A protein surface built mostly from beta strands poses a mixed chemical problem: a binder has to cover greasy side chains while accommodating the backbone groups and charges that lie between them. The site here, on the chemotaxis protein CheW from Halobacteriaceae, is such a surface, and the binder is a nanobody. Nothing has been tested at the bench, so the structures and the effects on binding are all computed.

The target sequence: MAAVAAYQVLEFELGGKRYCVALEAVDEIVTNENEITEIPQAPAEVVGVTDLRGETTTIIDPRRALGLSTGAEAKYVVVFATDEEPIGWLIEDVSQVAAHEERALDESVATDAVNGVFKREETFSIWVDPTSIHDTALEAT

The starting nanobody: QVQLQESGGGLVQAGGSLRLSCAASGSSISGLSAGWYRQAPGKQREFVAISLTRFTIYAGSVKGRFTISRDNAKNTVYLQMNSLEPEDTAVYYCNVLAGVNEYWGQGTQVTVSA

Residues are numbered sequentially along each chain, without an antibody numbering scheme. Substitutions are always in the nanobody, and each design is compared with the template, the best design so far.

Does I50N/L97W strengthen binding to CheW? In CDR2, I50 rests against target Q96 and V97, while L97 in CDR3 meets target Q8, V97 and A98. No, predicted binding gets much weaker. No reliable bound arrangement emerges. Lost hydrophobic contact or crowding by tryptophan could be responsible, but the pair cannot be separated.

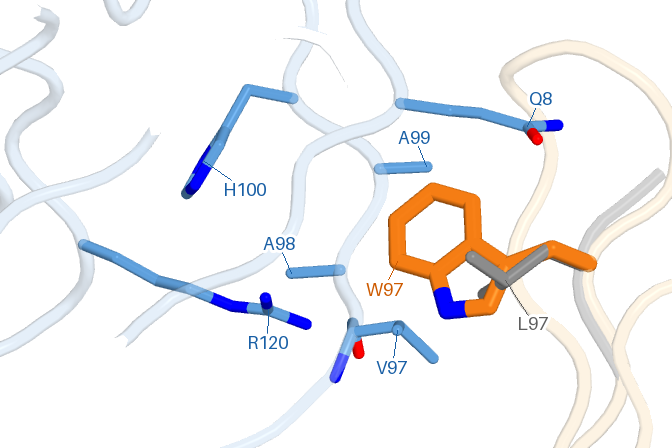
L97W laid onto the template's pose near target Q8, V97, A98, A99, H100 and R120, with the old side chain gray, the new one orange and target residues blue. Only one of the repeated predictions is pictured each time, with dashes for its possible hydrogen bonds; the discussion ignores those that don't recur across predictions.

Should I50F go into affinity maturation? The isoleucine it replaces contacts target Q96 and V97. No, it is predicted to undermine binding. Phenylalanine keeps target V97 and trades Q96 for L23, while the binder's E102 loses its packing on target A98 and A99. The ring may be too bulky to sit here without disturbing the fit.

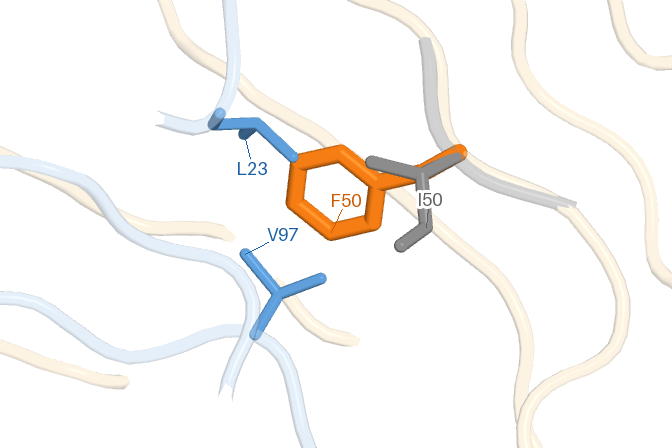
I50F beside target L23 and V97, with the old binder laid onto the new pose.

Is N101G an upgrade or a downgrade? This CDR3 asparagine only grazes target A99. Neither: the prediction is a sideways move, and the template stays. Glycine grazes the same residue, and although neighboring E102 stops packing on target A99, the asparagine side chain seems to contribute little.

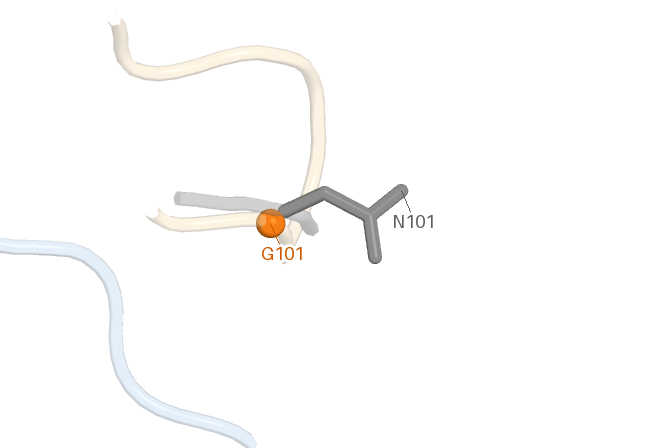
N101G, with no target residue near enough to draw.

Does G99W leave binding intact? The backbone of G99, in CDR3, hydrogen-bonds to target Q8. No, it impairs modelled binding. The hydrogen bond disappears, and tryptophan merely brushes target A6, Q8 and A99. Glycine probably permits a loop shape or close approach that the large residue cannot match.

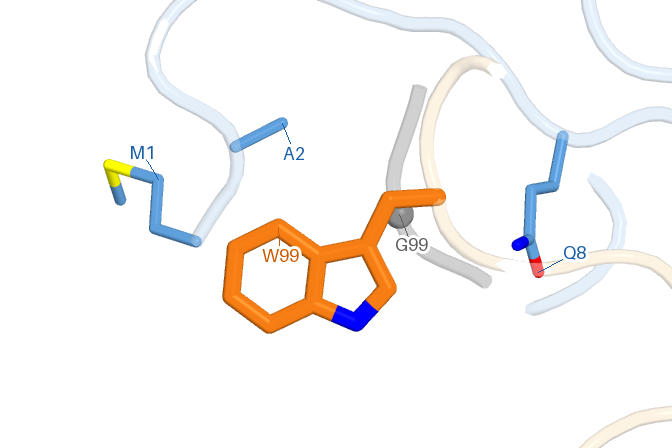
G99W with target M1, A2 and Q8.

Does F55Y/E102D tighten the complex? F55 in CDR2 lies across target V26, D27, E28 and I29. E102 in CDR3 contacts target A98 and A99, hydrogen-bonds to the A99 backbone and forms a salt bridge with target R120. No, computed binding is far weaker. With no trustworthy pose, contacts cannot explain the loss or assign it to either substitution.

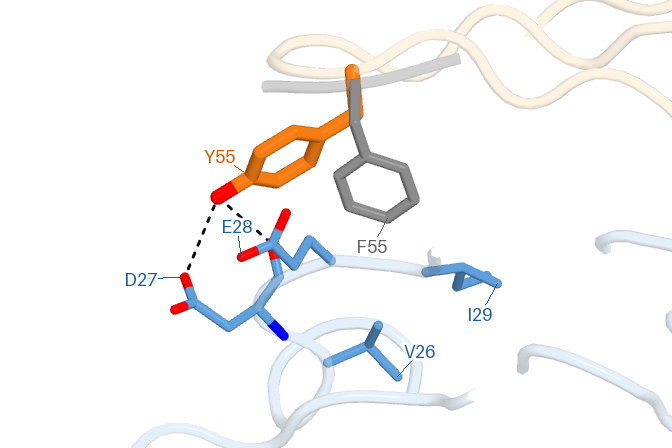
F55Y with target V26, D27, E28 and I29.

Is E102K worth carrying forward? The glutamate pairs with target R120 and hydrogen-bonds to the target's A99 backbone. No, it is expected to undermine binding severely. The nanobody can no longer be placed with confidence. A likely reason is that lysine puts a positive charge opposite arginine, turning attraction into repulsion.

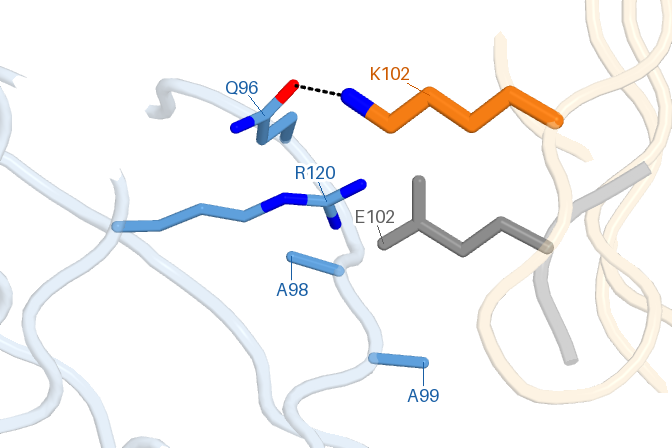
E102K with target Q96, A98, A99 and R120.

Is F55Y alone a step up or down? The phenylalanine covers the target stretch from V26 to I29. A step down in predicted binding. The pose shifts, and tyrosine retains only target D27. The binder's G99 loses its hydrogen bond to target Q8, and its K63 approaches the like-charged target R53. There may be no comfortable place for the added hydroxyl in the original pose.

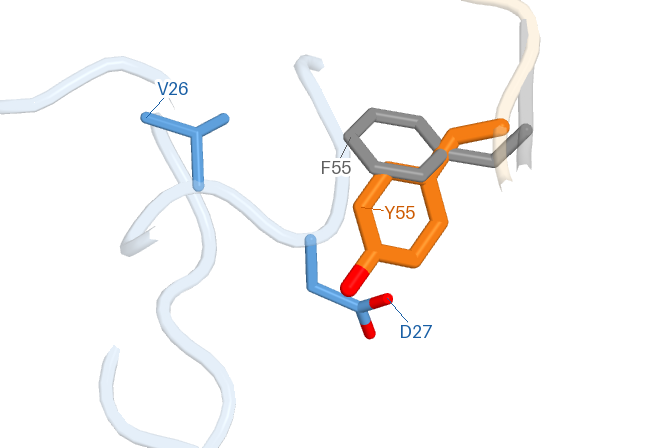
F55Y near target V26 and D27, with the old binder laid onto the new pose.

Does binding survive R54Y unharmed? R54, in CDR2, forms a salt bridge with target D27. No, modelled binding is badly impaired. Tyrosine finds no lasting partner, and CDR3 loses packing against target Q8 and A99. This acidic stretch of CheW appears to suit a flexible, positive hydrogen-bond donor better than a neutral ring.

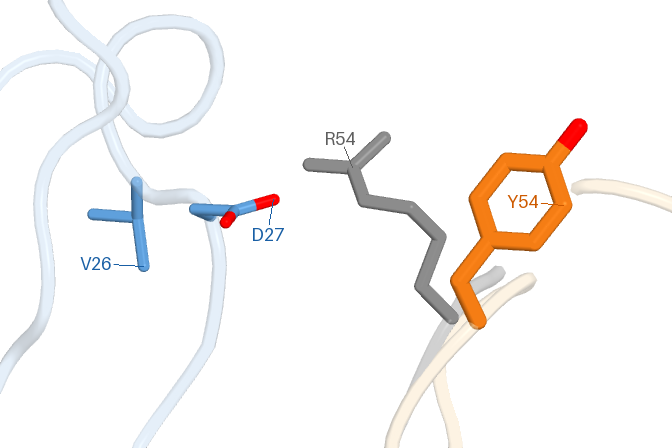
R54Y with target V26 and D27.

Does E102L make the nanobody bind more strongly? The glutamate combines packing on target A98 and A99 with polar bonds to A99 and R120. No, predicted binding gets weaker. Leucine only skims target Q96 and V97, although the binder's L97 picks up target A99. Leucine can supply neither the salt bridge nor a side-chain hydrogen bond, which probably accounts for the loss.

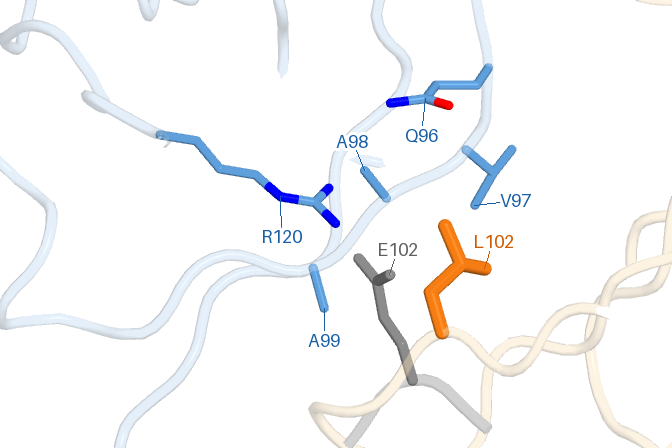
E102L with target Q96, V97, A98, A99 and R120.

Should V100A/E102D join the maturation round? V100 in CDR3 sits against target A6, and E102 links the target's A99 backbone and R120. Yes, the pair is predicted to boost binding, and it becomes the template. The new A100 contacts target A6 and E101, while D102 keeps the hydrogen bond and salt bridge but gives up the packing. Shorter side chains may let the loop settle more comfortably, though neither substitution can be credited alone.

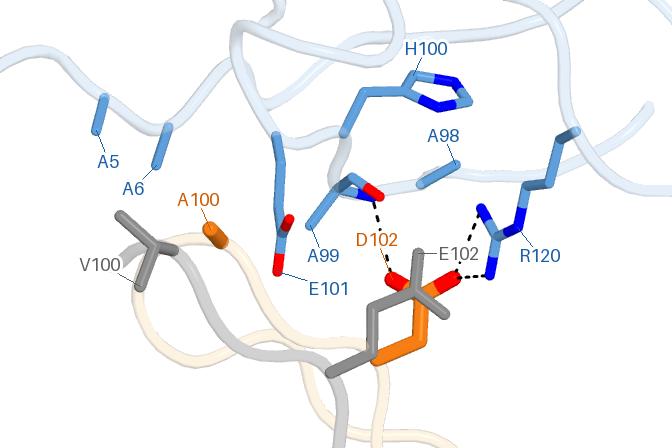
V100A/E102D with target A5, A6, A98, A99, H100, E101 and R120.

Is I50A/L52H an upgrade or a downgrade on this new template? Here I50 touches target V97, and L52, also in CDR2, touches target L23. A large downgrade in computed binding. Alanine hardly reaches V97, histidine stays against L23, and the binder's F47 and F55 lose contacts with target Y76, D27 and E28. A gap left by the isoleucine is a plausible cause, but histidine may share the blame.

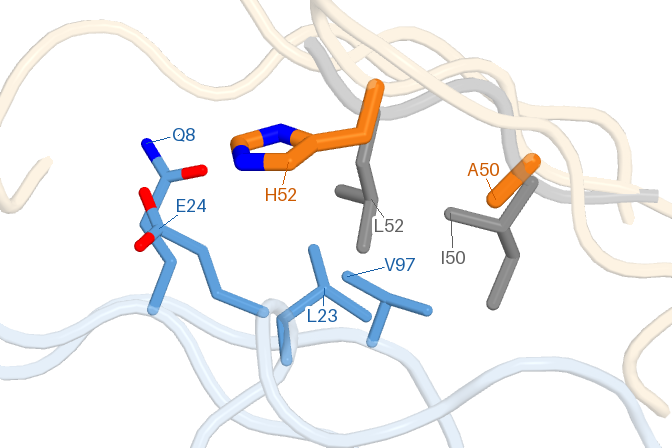
I50A/L52H near target Q8, L23, E24 and V97, with the old binder laid onto the new pose.

Does N95S/L97F preserve binding? N95 in CDR3 lightly touches target V97, while L97 nestles against target Q8, V97 and A98. No, predicted binding falls sharply. The model finds no dependable pose, so there are no new contacts to interpret. Crowding by the ring is possible, but the serine's effect is unknown.

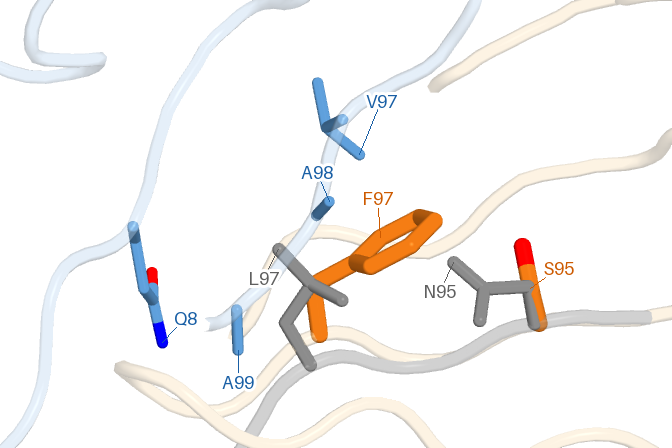
N95S/L97F laid onto the template's pose near target Q8, V97, A98 and A99.

Does I57V strengthen the hold on CheW? In the template, this CDR2 isoleucine leans on target I29 and Y76. Yes, modelled binding strengthens, and I57V joins the template. Valine touches the same residues, so the contacts do not explain the gain. Trimming a carbon may ease the fit while keeping a branched, hydrophobic side chain.

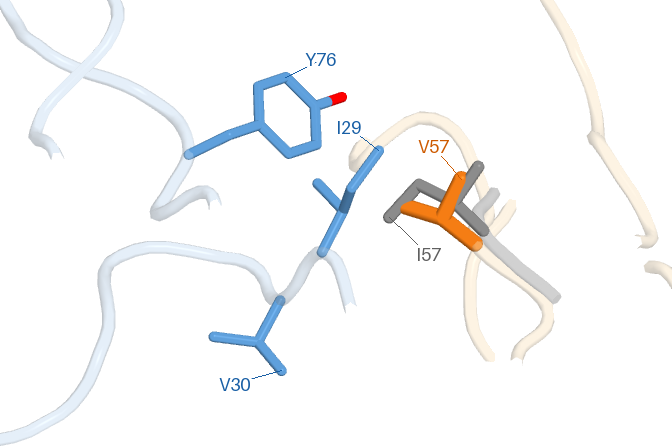
I57V with target I29, V30 and Y76.

Does L52D belong in affinity maturation? The leucine makes a hydrophobic contact with target L23. Yes, it is expected to boost binding, and the template takes it on. Aspartate makes only glancing contact with L23, which now meets the binder's F55. Removing the leucine may make room for that ring, and nothing in the contacts points to a role for the new charge.

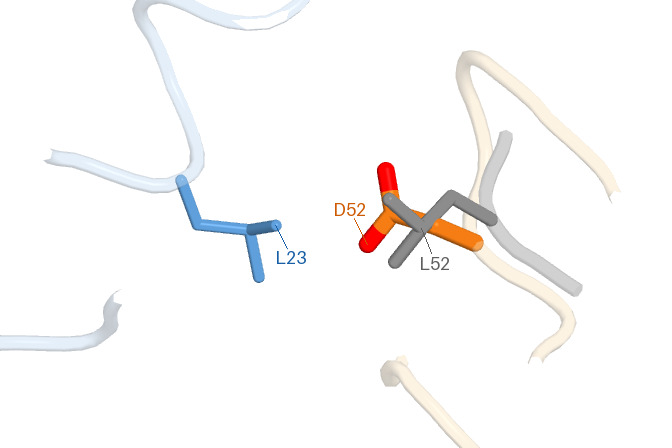
L52D with target L23.

Is I50T a change for better or worse? The template's isoleucine lies against target Q96 and V97. Much worse, the prediction says. Threonine keeps only V97. The binder's R54 gains contact with target E24, but its F47, V57 and Y58 all let go of target Y76. A smaller, more polar residue here seems to unsettle the surrounding interface.

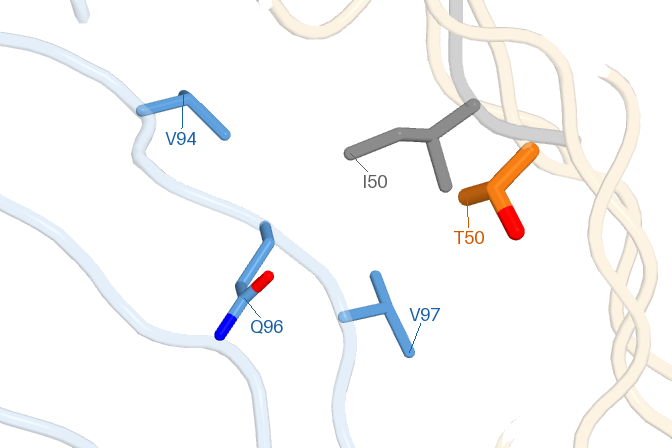
I50T with target V94, Q96 and V97.

Does L97F on its own leave binding intact? The leucine fits against target Q8, V97 and A98. No, it greatly impairs predicted binding. Phenylalanine exchanges target Q8 for A99, and the binder's D102 loses its hydrogen bond to the A99 backbone. The ring probably intrudes on that polar contact, and it could have been enough to sink N95S/L97F.

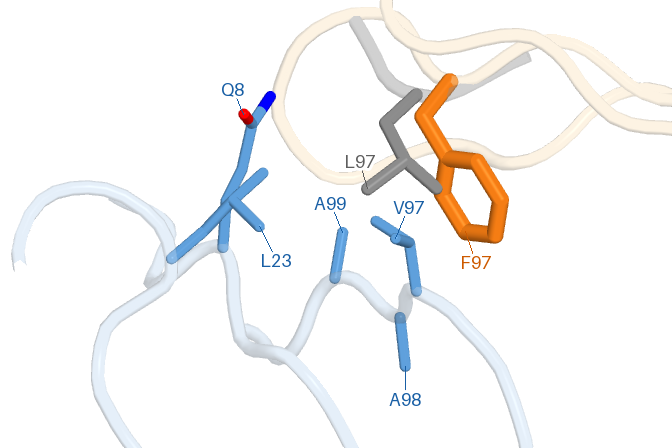
L97F with target Q8, L23, V97, A98 and A99.

The best design overall is L52D/I57V/V100A/E102D. It is predicted to bind far better than the starting nanobody, with a confidently modelled interface.

Its sequence: QVQLQESGGGLVQAGGSLRLSCAASGSSISGLSAGWYRQAPGKQREFVAISDTRFTVYAGSVKGRFTISRDNAKNTVYLQMNSLEPEDTAVYYCNVLAGANDYWGQGTQVTVSA

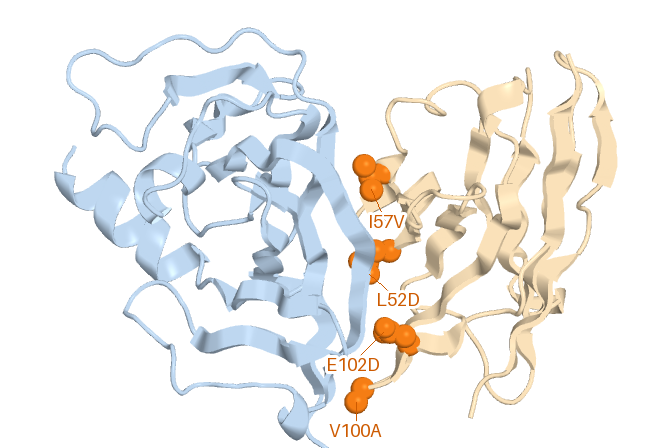
The whole final complex, with the target pale blue, the binder pale orange and the side chains of L52D/I57V/V100A/E102D as orange spheres.

The predictions favor a binder with a closely fitted hydrophobic center. Its I50 and L97 cover target V97 and its neighbors, and medium aliphatic side chains suit both positions. Its F55 spreads over target L23, V26, E28 and I29, and does better without a hydroxyl. Framework Y37 and F47 and the backbone of Y58 add support, though they go untested.

Around that center, the models favor polar anchors on the binder: an acid at 102 for target R120 and the A99 backbone, glycine at 99 for target Q8, and arginine at 54. That arginine starts out paired with target D27 and ends up hydrogen-bonded to the backbone of target L23 and V26.

The predicted gains come with modest substitutions: aspartate at 52, valine at 57, and alanine at 100 together with aspartate at 102. The changes to avoid are aromatic rings at 50, 54, 97 or 99, a small or polar residue at 50, and a hydrophobic or positive one at 102.